# Reading substitutions at an antibody–SH3 interface

The starting design is an antibody Fv that sits against an SH3 domain-containing protein from Cyanophyceae. All structures and binding outcomes here come from computation, not measurement.

Target: MNAPVKVRVIEAYTTPYPNPVKFEVGEQVSLGQRDDEYPGWIWVTASGGKEGWAPEVLLDIDASGSRATALETYSARELNTHEEEILTVYRELNEWYWVCNADGQMGWVPIKTVTRL

Starting design: VH: QVQLRESGPGLVKPSQTLSLTCTVSGDSMTDARYIWNWIRQRPGRGLEWIGYIHPDGTTYYNPSLRSRIAISLETAKNQLSLRLSSVSAADTAIYYCARAYLTKYSGHWIAYFEFWGQGTLVTVSS VL: DIQMTQSPSSLSASVGDRVTITCRASHNIYKKLNWYQQKPGKAPKLLIYATSRLQSGVPSRFSGSGSRTDFTLTISSLQPEDFAAYYCQQLSNALITFGQGTRLEIK

Predicted structure:
Amino acid sequence: MNAPVKVRVIEAYTTPYPNPVKFEVGEQVSLGQRDDEYPGWIWVTASGGKEGWAPEVLLDIDASGSRATALETYSARELNTHEEEILTVYRELNEWYWVCNADGQMGWVPIKTVTRL
Amino acid sequence: QVQLRESGPGLVKPSQTLSLTCTVSGDSMTDARYIWNWIRQRPGRGLEWIGYIHPDGTTYYNPSLRSRIAISLETAKNQLSLRLSSVSAADTAIYYCARAYLTKYSGHWIAYFEFWGQGTLVTVSS
Amino acid sequence: DIQMTQSPSSLSASVGDRVTITCRASHNIYKKLNWYQQKPGKAPKLLIYATSRLQSGVPSRFSGSGSRTDFTLTISSLQPEDFAAYYCQQLSNALITFGQGTRLEIK
Repeated sequence: MNAPVKVRVIEAYTTPYPNPVKFEVGEQVSLGQRDDEYPGWIWVTASGGKEGWAPEVLLDIDASGSRATALETYSARELNTHEEEILTVYRELNEWYWVCNADGQMGWVPIKTVTRL
Repeated sequence: QVQLRESGPGLVKPSQTLSLTCTVSGDSMTDARYIWNWIRQRPGRGLEWIGYIHPDGTTYYNPSLRSRIAISLETAKNQLSLRLSSVSAADTAIYYCARAYLTKYSGHWIAYFEFWGQGTLVTVSS
Repeated sequence: DIQMTQSPSSLSASVGDRVTITCRASHNIYKKLNWYQQKPGKAPKLLIYATSRLQSGVPSRFSGSGSRTDFTLTISSLQPEDFAAYYCQQLSNALITFGQGTRLEIK
């Protein structure tokens, strides 16, 4: 059963971080520090030179801990939102939803800023 | 070691533009994890965040001041700049520049200011 | 958008006292709360980040706690150099907000 989950924005969200990192499945990436208290995030430098936090579960980290192979294609793009906007949810990861807005733009939004319909 | 120093005129007349420069040493100002901020403190008042700029040039401003702020970054000169237009006596304050670390903590964005300039007093008076 | 309210706005205490300063956020900010100390004529100095993590070089008599909307800075045994202003601070929706400050004065 693949019924789409819809949410309504209850708190407008604006990302503080421009230029999200992205990588393709099978891409080799460089790793930096982890989020100490929530081990789901790790700093990544992609082959294009862009840097950012990414979910660790998407990475096959080598024995050294300094490099990884991407297990899937990922974008850290966050979506700016306005109150009452309706979004379609495709994924939940680390307290964020990957959503699509009415204009077809996709990105992450914090779960705390939306409510299920 | 990262050091920040504000400079600019200490006296500005009402309705003019306040212009400040922050000179940074020990940092190339290109690391995407850091954001470059202006913060002020009016006499007898607390700290008021003015805005920040990310190394890629994207700016974020305090809504109460947004229409009057321009923040810019010249990484080749290691300089952060503030312009605040149409000043009045209410803009008299000590102005600080500061570098903040912007990171995700427990899946949520957090920013904290590890390095501050010494501050520079700007008086708006005729 | 997010309002940060500190209590008390000022207090007097003696060397050796245990001091507690609180910060309340108008919305849930999880554990995204930082504390700064500012001495007269000086720039602020980071004491604590992410609610409870001590910045390098900060004495262990400083501690922080809280979550969601209610946060506390504690000085377990006040020293002469601790008489200063204290500010809480957070980031939400690309906006940075400081509390109004708490002045800690010698009795």

Numbering runs sequentially along each chain, without an antibody scheme. CDR-H3 lies across the target's aromatic surface: heavy-chain K104 rests on target W41 and W53 and forms a salt bridge with E78, while heavy-chain W109 touches target P16, Y17, W53 and E78. CDR-H2 and CDR-L3 flank the target loop from A12 to N19. Each step is compared with the parent sequence, the best design so far.

## Step 1

What does heavy-chain Y60F+H108F+F113L do?

It is expected to enhance affinity and becomes the parent sequence. In CDR-H2, F60 keeps the contact with target P16 and adds P18, both good partners for an aromatic ring. In CDR-H3, H108 only grazed target E95, whereas F108 lies against target K112. Position 113 makes no lasting contact either way. The three substitutions share the credit.

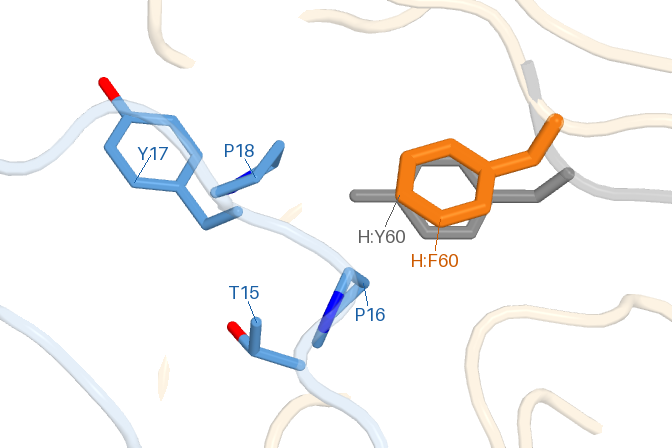
Heavy-chain Y60F beside target P16 and P18, with the old side chain gray, the new one orange and target residues blue. Dashes in these pictures mark polar contacts in a single prediction; the description keeps to bonds found in a majority of the models.

## Step 2

How does heavy-chain K104E + light-chain L91T fare?

It falls far behind in the prediction, which cannot place the antibody reliably. In the parent sequence, K104 lies along target W41 and W96 and pairs with E78, while L91 touches target P16. Glutamate would plausibly be repelled by E78, and threonine offers less nonpolar surface, but their effects are not separated.

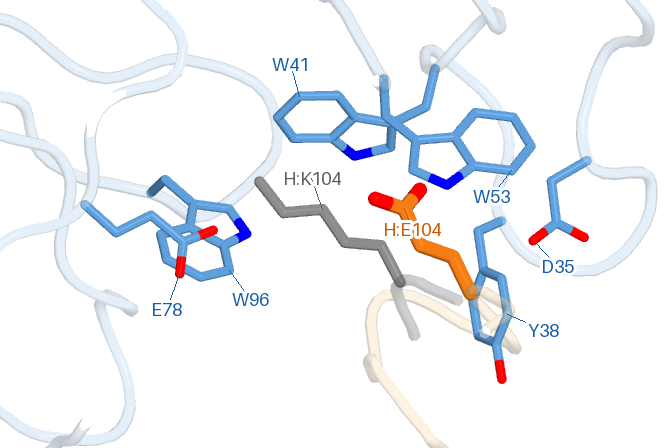
Heavy-chain K104E, laid onto the earlier pose, near target W41, W53, E78 and W96.

## Step 3

What follows from heavy-chain H54F in CDR-H2?

The variant is expected to be a weaker binder. H54 touches target Y17 and hydrogen-bonds to the P16 backbone. Phenylalanine covers target P16, Y17 and P18 but cannot make that bond, and heavy-chain T58 loses its bond to target N19. Polar anchoring seems to matter more here than added surface.

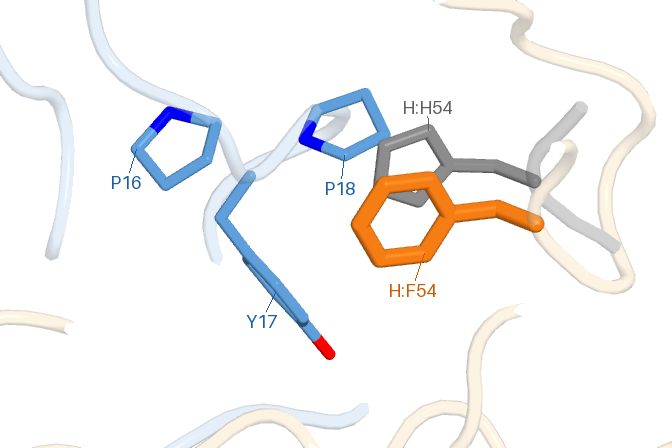
Heavy-chain H54F beside target P16, Y17 and P18.

## Step 4

What is the effect of heavy-chain Y52A+S106R+G107A?

It is computed to be strongly unfavorable. S106 hydrogen-bonds to target E95 and, through its backbone, to K112; arginine rests on target Y38 instead. A107 presses against target E95, and A52 gives up a faint contact with target P16. Enlarging adjacent small residues may distort CDR-H3, though no single cause is isolated.

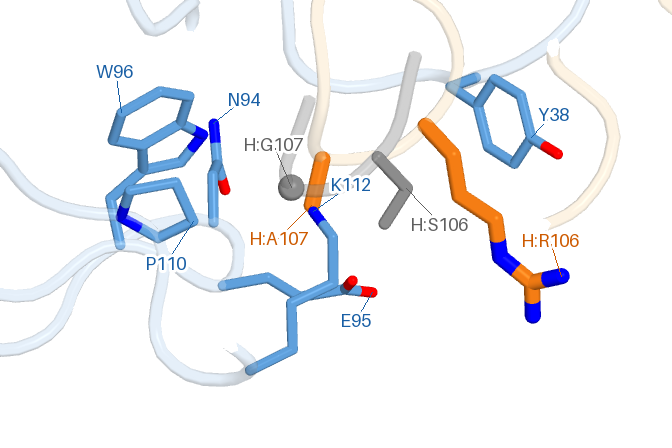
Heavy-chain S106R+G107A among target Y38, E95, W96 and K112.

## Step 5

Where does heavy-chain R33Y+T103S land?

It comes out far behind in the prediction. Yet Y33 in CDR-H1 touches target W43 as arginine did, and S103 keeps threonine's hydrogen bond to target D35. The contacts do not explain the loss.

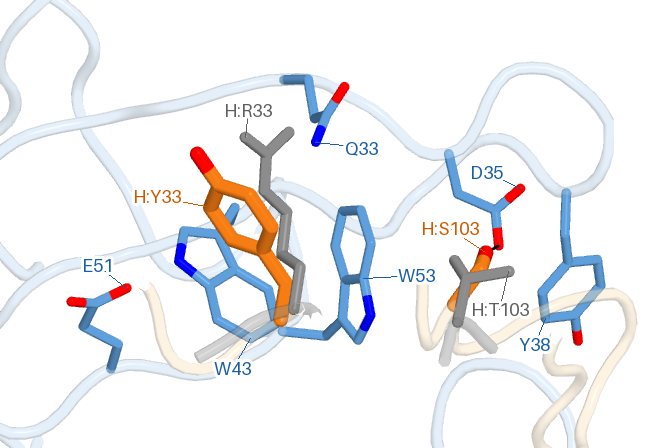
Heavy-chain R33Y+T103S near target D35, W43 and W53.

## Step 6

What happens with light-chain Y30F in CDR-L1?

Predicted binding is essentially unchanged, and the parent sequence stays. The ring still lies against target K112, while hydrogen bonds to target E11 and the K112 backbone disappear. The hydroxyl appears dispensable.

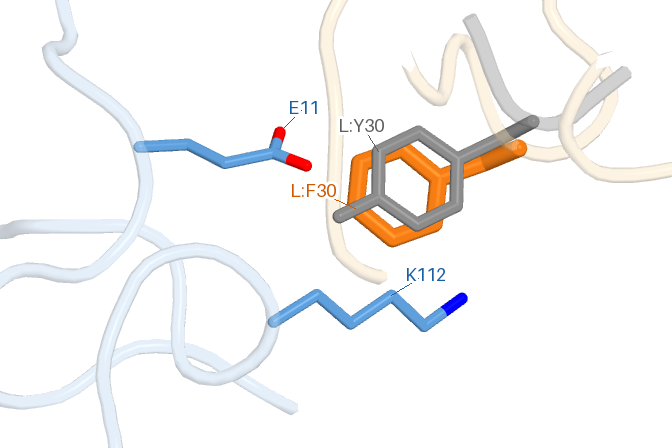
Light-chain Y30F beside target E11 and K112.

## Step 7

How does heavy-chain R33N+F108Q + light-chain Y49R compare?

It is expected to reduce affinity sharply. N33 still touches target W43, and framework R49 turns a hydrogen bond with target E37 into a salt bridge. Q108, however, only brushes target P110 and K112. Losing the ring at 108 or the arginine at 33 could contribute, and the new charge pair does not rescue the combination.

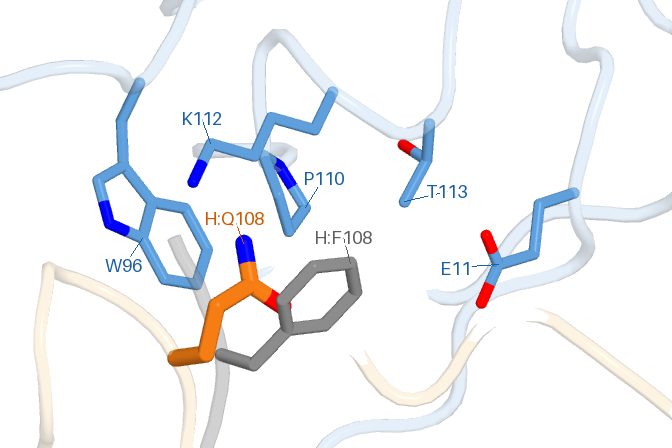
Heavy-chain F108Q near target W96, P110 and K112.

## Step 8

What comes of heavy-chain L102P+F108N + light-chain N93Q?

The set is computed to be unfavorable. Contact at position 102 moves from target P16 to Y17, and at 108 from target K112 to P110. Q93 in CDR-L3 gains hydrogen bonds to target T14 and the A12 backbone. These may be outweighed by proline constraining CDR-H3 or by the missing ring at 108.

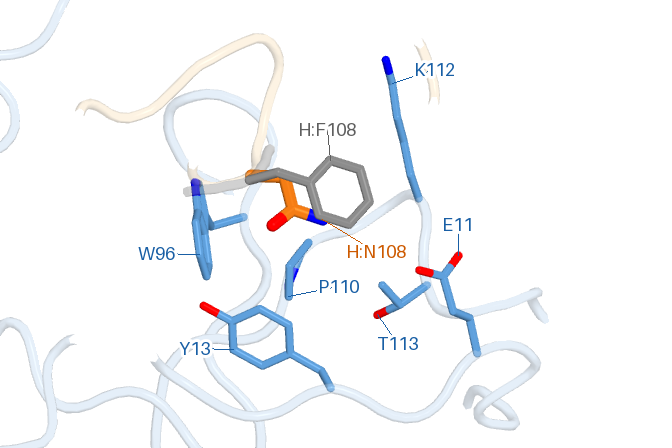
Heavy-chain F108N near target W96, P110 and K112.

## Step 9

What does light-chain K31Y+K32A do in CDR-L1?

The pair comes out ahead in the prediction and is carried forward. Neither lysine held a lasting contact, whereas Y31 meets target Y38; A32 stays clear. Heavy-chain Y101, L102 and K104 also gain contacts with target W53, although light-chain Y30 loses its hydrogen bonds. The benefit may reflect both aromatic pairing and a better-seated CDR-H3.

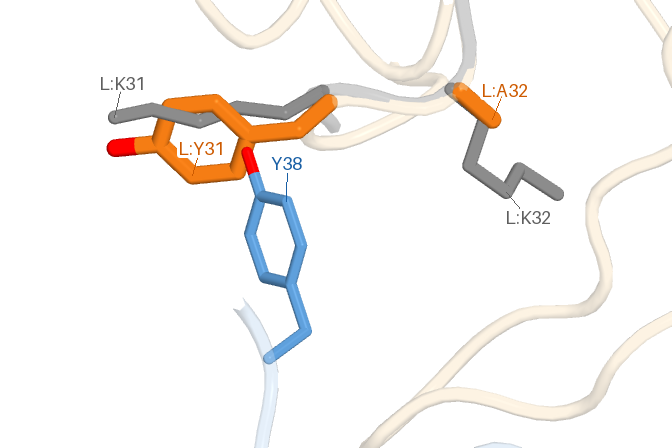
Light-chain K31Y+K32A near target Y38, with the old binder laid onto the new pose.

## Step 10

How does heavy-chain F60H + light-chain N93Y fare?

Affinity is expected to drop. H60 leaves target P16 and P18 and only skims T14 and T15. Y93 reaches target E11, Y13, K112 and T113 but gives up asparagine's hydrogen bonds to T14. The wider reach apparently fails to repay a looser hold on the proline-bearing loop.

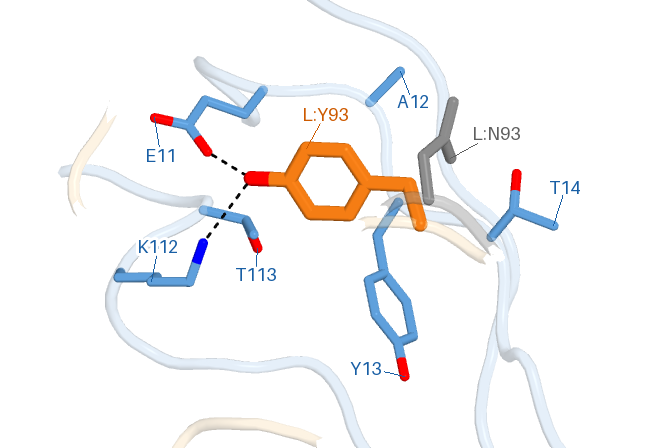
Light-chain N93Y among target E11, Y13, T14 and K112.

## Step 11

What changes with the reversion heavy-chain F60Y?

The prediction is about level, so F60 stays. Tyrosine keeps target P16 and trades the P18 contact for a hydrogen bond to the T15 backbone. Either ring seems adequate, which hints that the gain in step 1 came from its other substitutions.

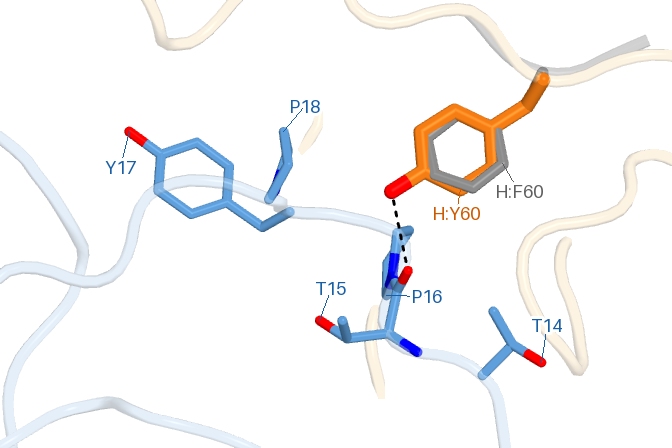
Heavy-chain F60Y beside target T15, P16 and P18.

## Step 12

What is the result of heavy-chain Y101V in CDR-H3?

This variant is expected to be a much weaker binder. Y101 hydrogen-bonds to target Q33 and leans on W53, while valine reaches neither. Heavy-chain R33 also loses target W53, and heavy-chain D31 comes near the like-charged target E51. The short, β-branched side chain may unsettle the surrounding loops.

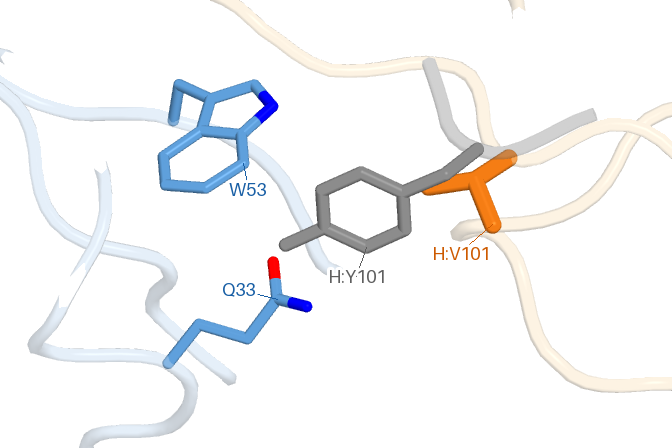
Heavy-chain Y101V near target Q33 and W53.

## Step 13

What about light-chain A94V in CDR-L3?

It is computed to be unfavorable. Valine touches target T14 and P16 just as alanine does, but heavy-chain F60 loses target P16 and P18. The added bulk probably crowds a site shared by both antibody chains.

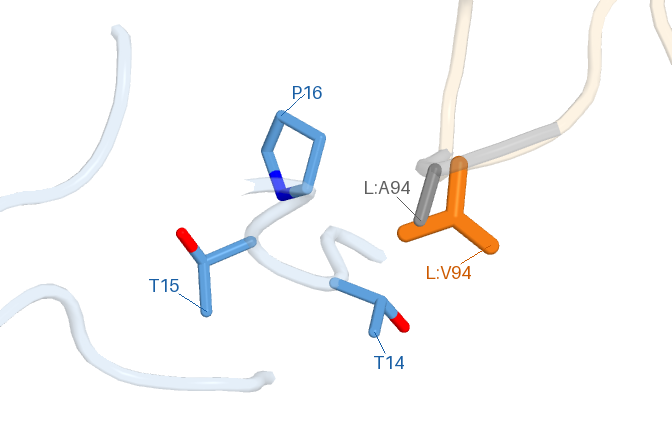
Light-chain A94V beside target T14, T15 and P16.

## Step 14

How does heavy-chain Y112D in CDR-H3 compare?

It is expected to be a stronger binder and becomes the parent sequence. Neither residue has a lasting target contact, so any effect is presumably indirect. Elsewhere, heavy-chain S106 gains a hydrogen bond to target W41 and heavy-chain H54 reaches target P18, perhaps through a shift in loop shape.

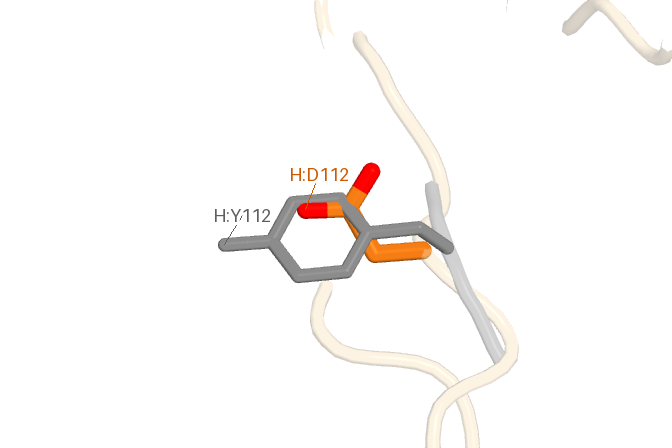
Heavy-chain Y112D, with no target residue close enough to be drawn.

## Step 15

What does heavy-chain Y101L do?

It is computed to be roughly neutral, and Y101 is retained. Leucine loses target W53 and merely grazes Y38, so the ring contact is not essential here. The contrast with valine may reflect leucine's greater length and lack of β-branching, or the changed parent sequence.

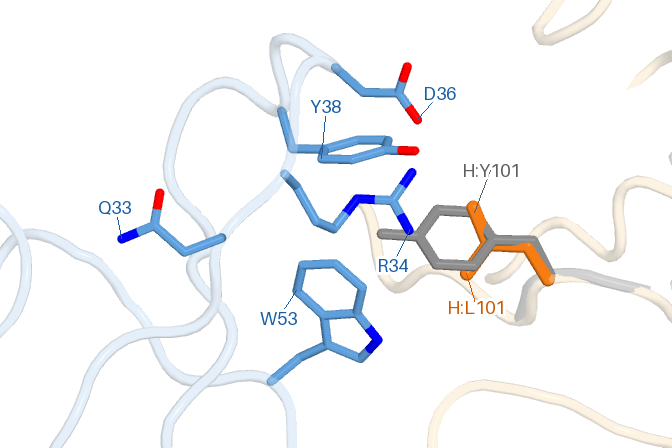
Heavy-chain Y101L near target Q33, Y38 and W53.

## Step 16

What follows from heavy-chain S106N in CDR-H3?

A large reduction in affinity is predicted. Serine hydrogen-bonds to target W41 and nestles against N94 and E95; asparagine only brushes target Y38 and E95. The backbone bonds from heavy-chain Y105 to target W96 and from heavy-chain G107 to target N94 also go, though G107 picks up W96. As with arginine in step 4, a larger residue seems not to fit.

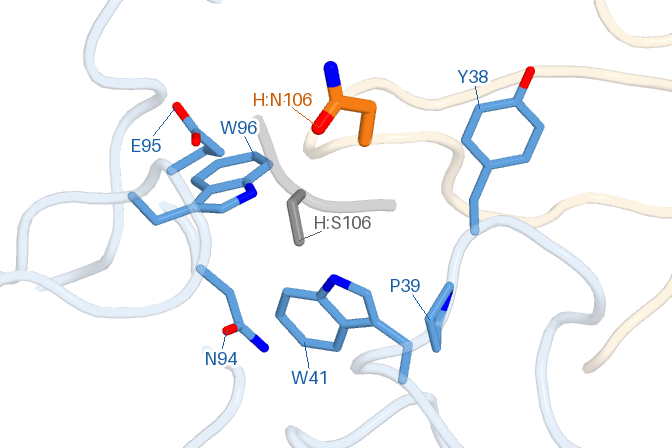
Heavy-chain S106N among target Y38, W41, N94 and E95.

## Step 17

Where does heavy-chain I35L+F60Y+F108H land?

It trails far behind in the prediction. L35 in CDR-H1 makes slight contact with target P16, Y60 again bonds to the target T15 backbone, and position 108 swaps a faint touch on target W96 for one on K112. Neighboring CDR-H3 residues lose contacts with target W41, W53 and W96. Since F60Y alone was neutral earlier, I35L or F108H is the likelier cause.

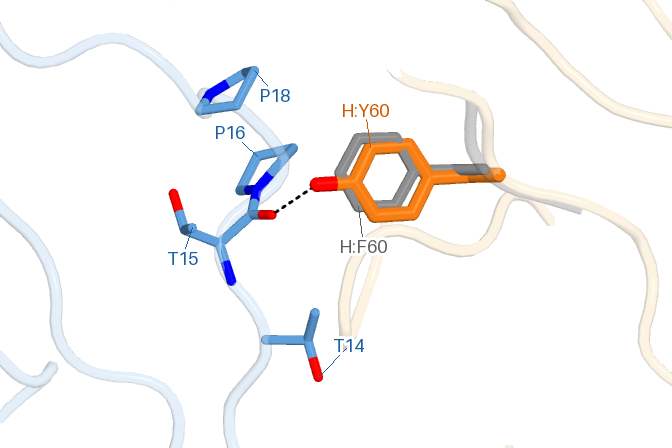
Heavy-chain F60Y beside target T15, P16 and P18.

## What this target wants

The best design comes from step 14 and carries heavy-chain Y60F+H108F+Y112D+F113L and light-chain K31Y+K32A. Its modelled interface is confident, and it is expected to be a much stronger binder than the start.

Final design: VH: QVQLRESGPGLVKPSQTLSLTCTVSGDSMTDARYIWNWIRQRPGRGLEWIGYIHPDGTTFYNPSLRSRIAISLETAKNQLSLRLSSVSAADTAIYYCARAYLTKYSGFWIADLEFWGQGTLVTVSS VL: DIQMTQSPSSLSASVGDRVTITCRASHNIYYALNWYQQKPGKAPKLLIYATSRLQSGVPSRFSGSGSRTDFTLTISSLQPEDFAAYYCQQLSNALITFGQGTRLEIK

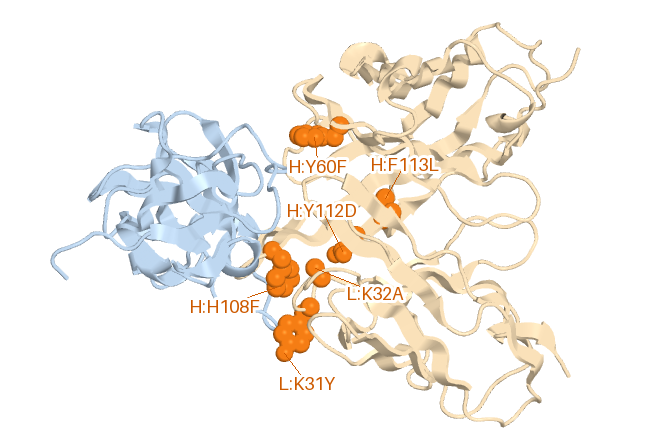
The final complex, with the target pale blue, the binder pale orange and side chains that differ from the start as orange spheres.

The predictions favor a CDR-H3 fitted closely to target W41, W53, W96 and E78. Heavy-chain K104 supplies a long, positive side chain there, and a small S106 suits the turn beside target N94 and E95. Heavy-chain W109 spans this surface and the P16 loop, but was never varied. Heavy-chain F108 and R33 look worth keeping, although they were only replaced in combinations.

Around target T14 to P18, the preference is for a hydrogen-bonding histidine at heavy-chain 54, phenylalanine or tyrosine at heavy-chain 60, and a small alanine at light-chain 94. Light-chain N93 supplies polar contacts to target T14. Away from this loop, light-chain Y31 with A32 and heavy-chain D112 are favored, while light-chain 30 accepts tyrosine or phenylalanine and heavy-chain 101 accepts tyrosine or leucine.

The predictions argue against extra bulk at heavy-chain 106 or light-chain 94, valine at heavy-chain 101 and, less certainly, an acid facing target E78. New contacts tend not to pay when they displace the existing hold on the target's prolines and tryptophans.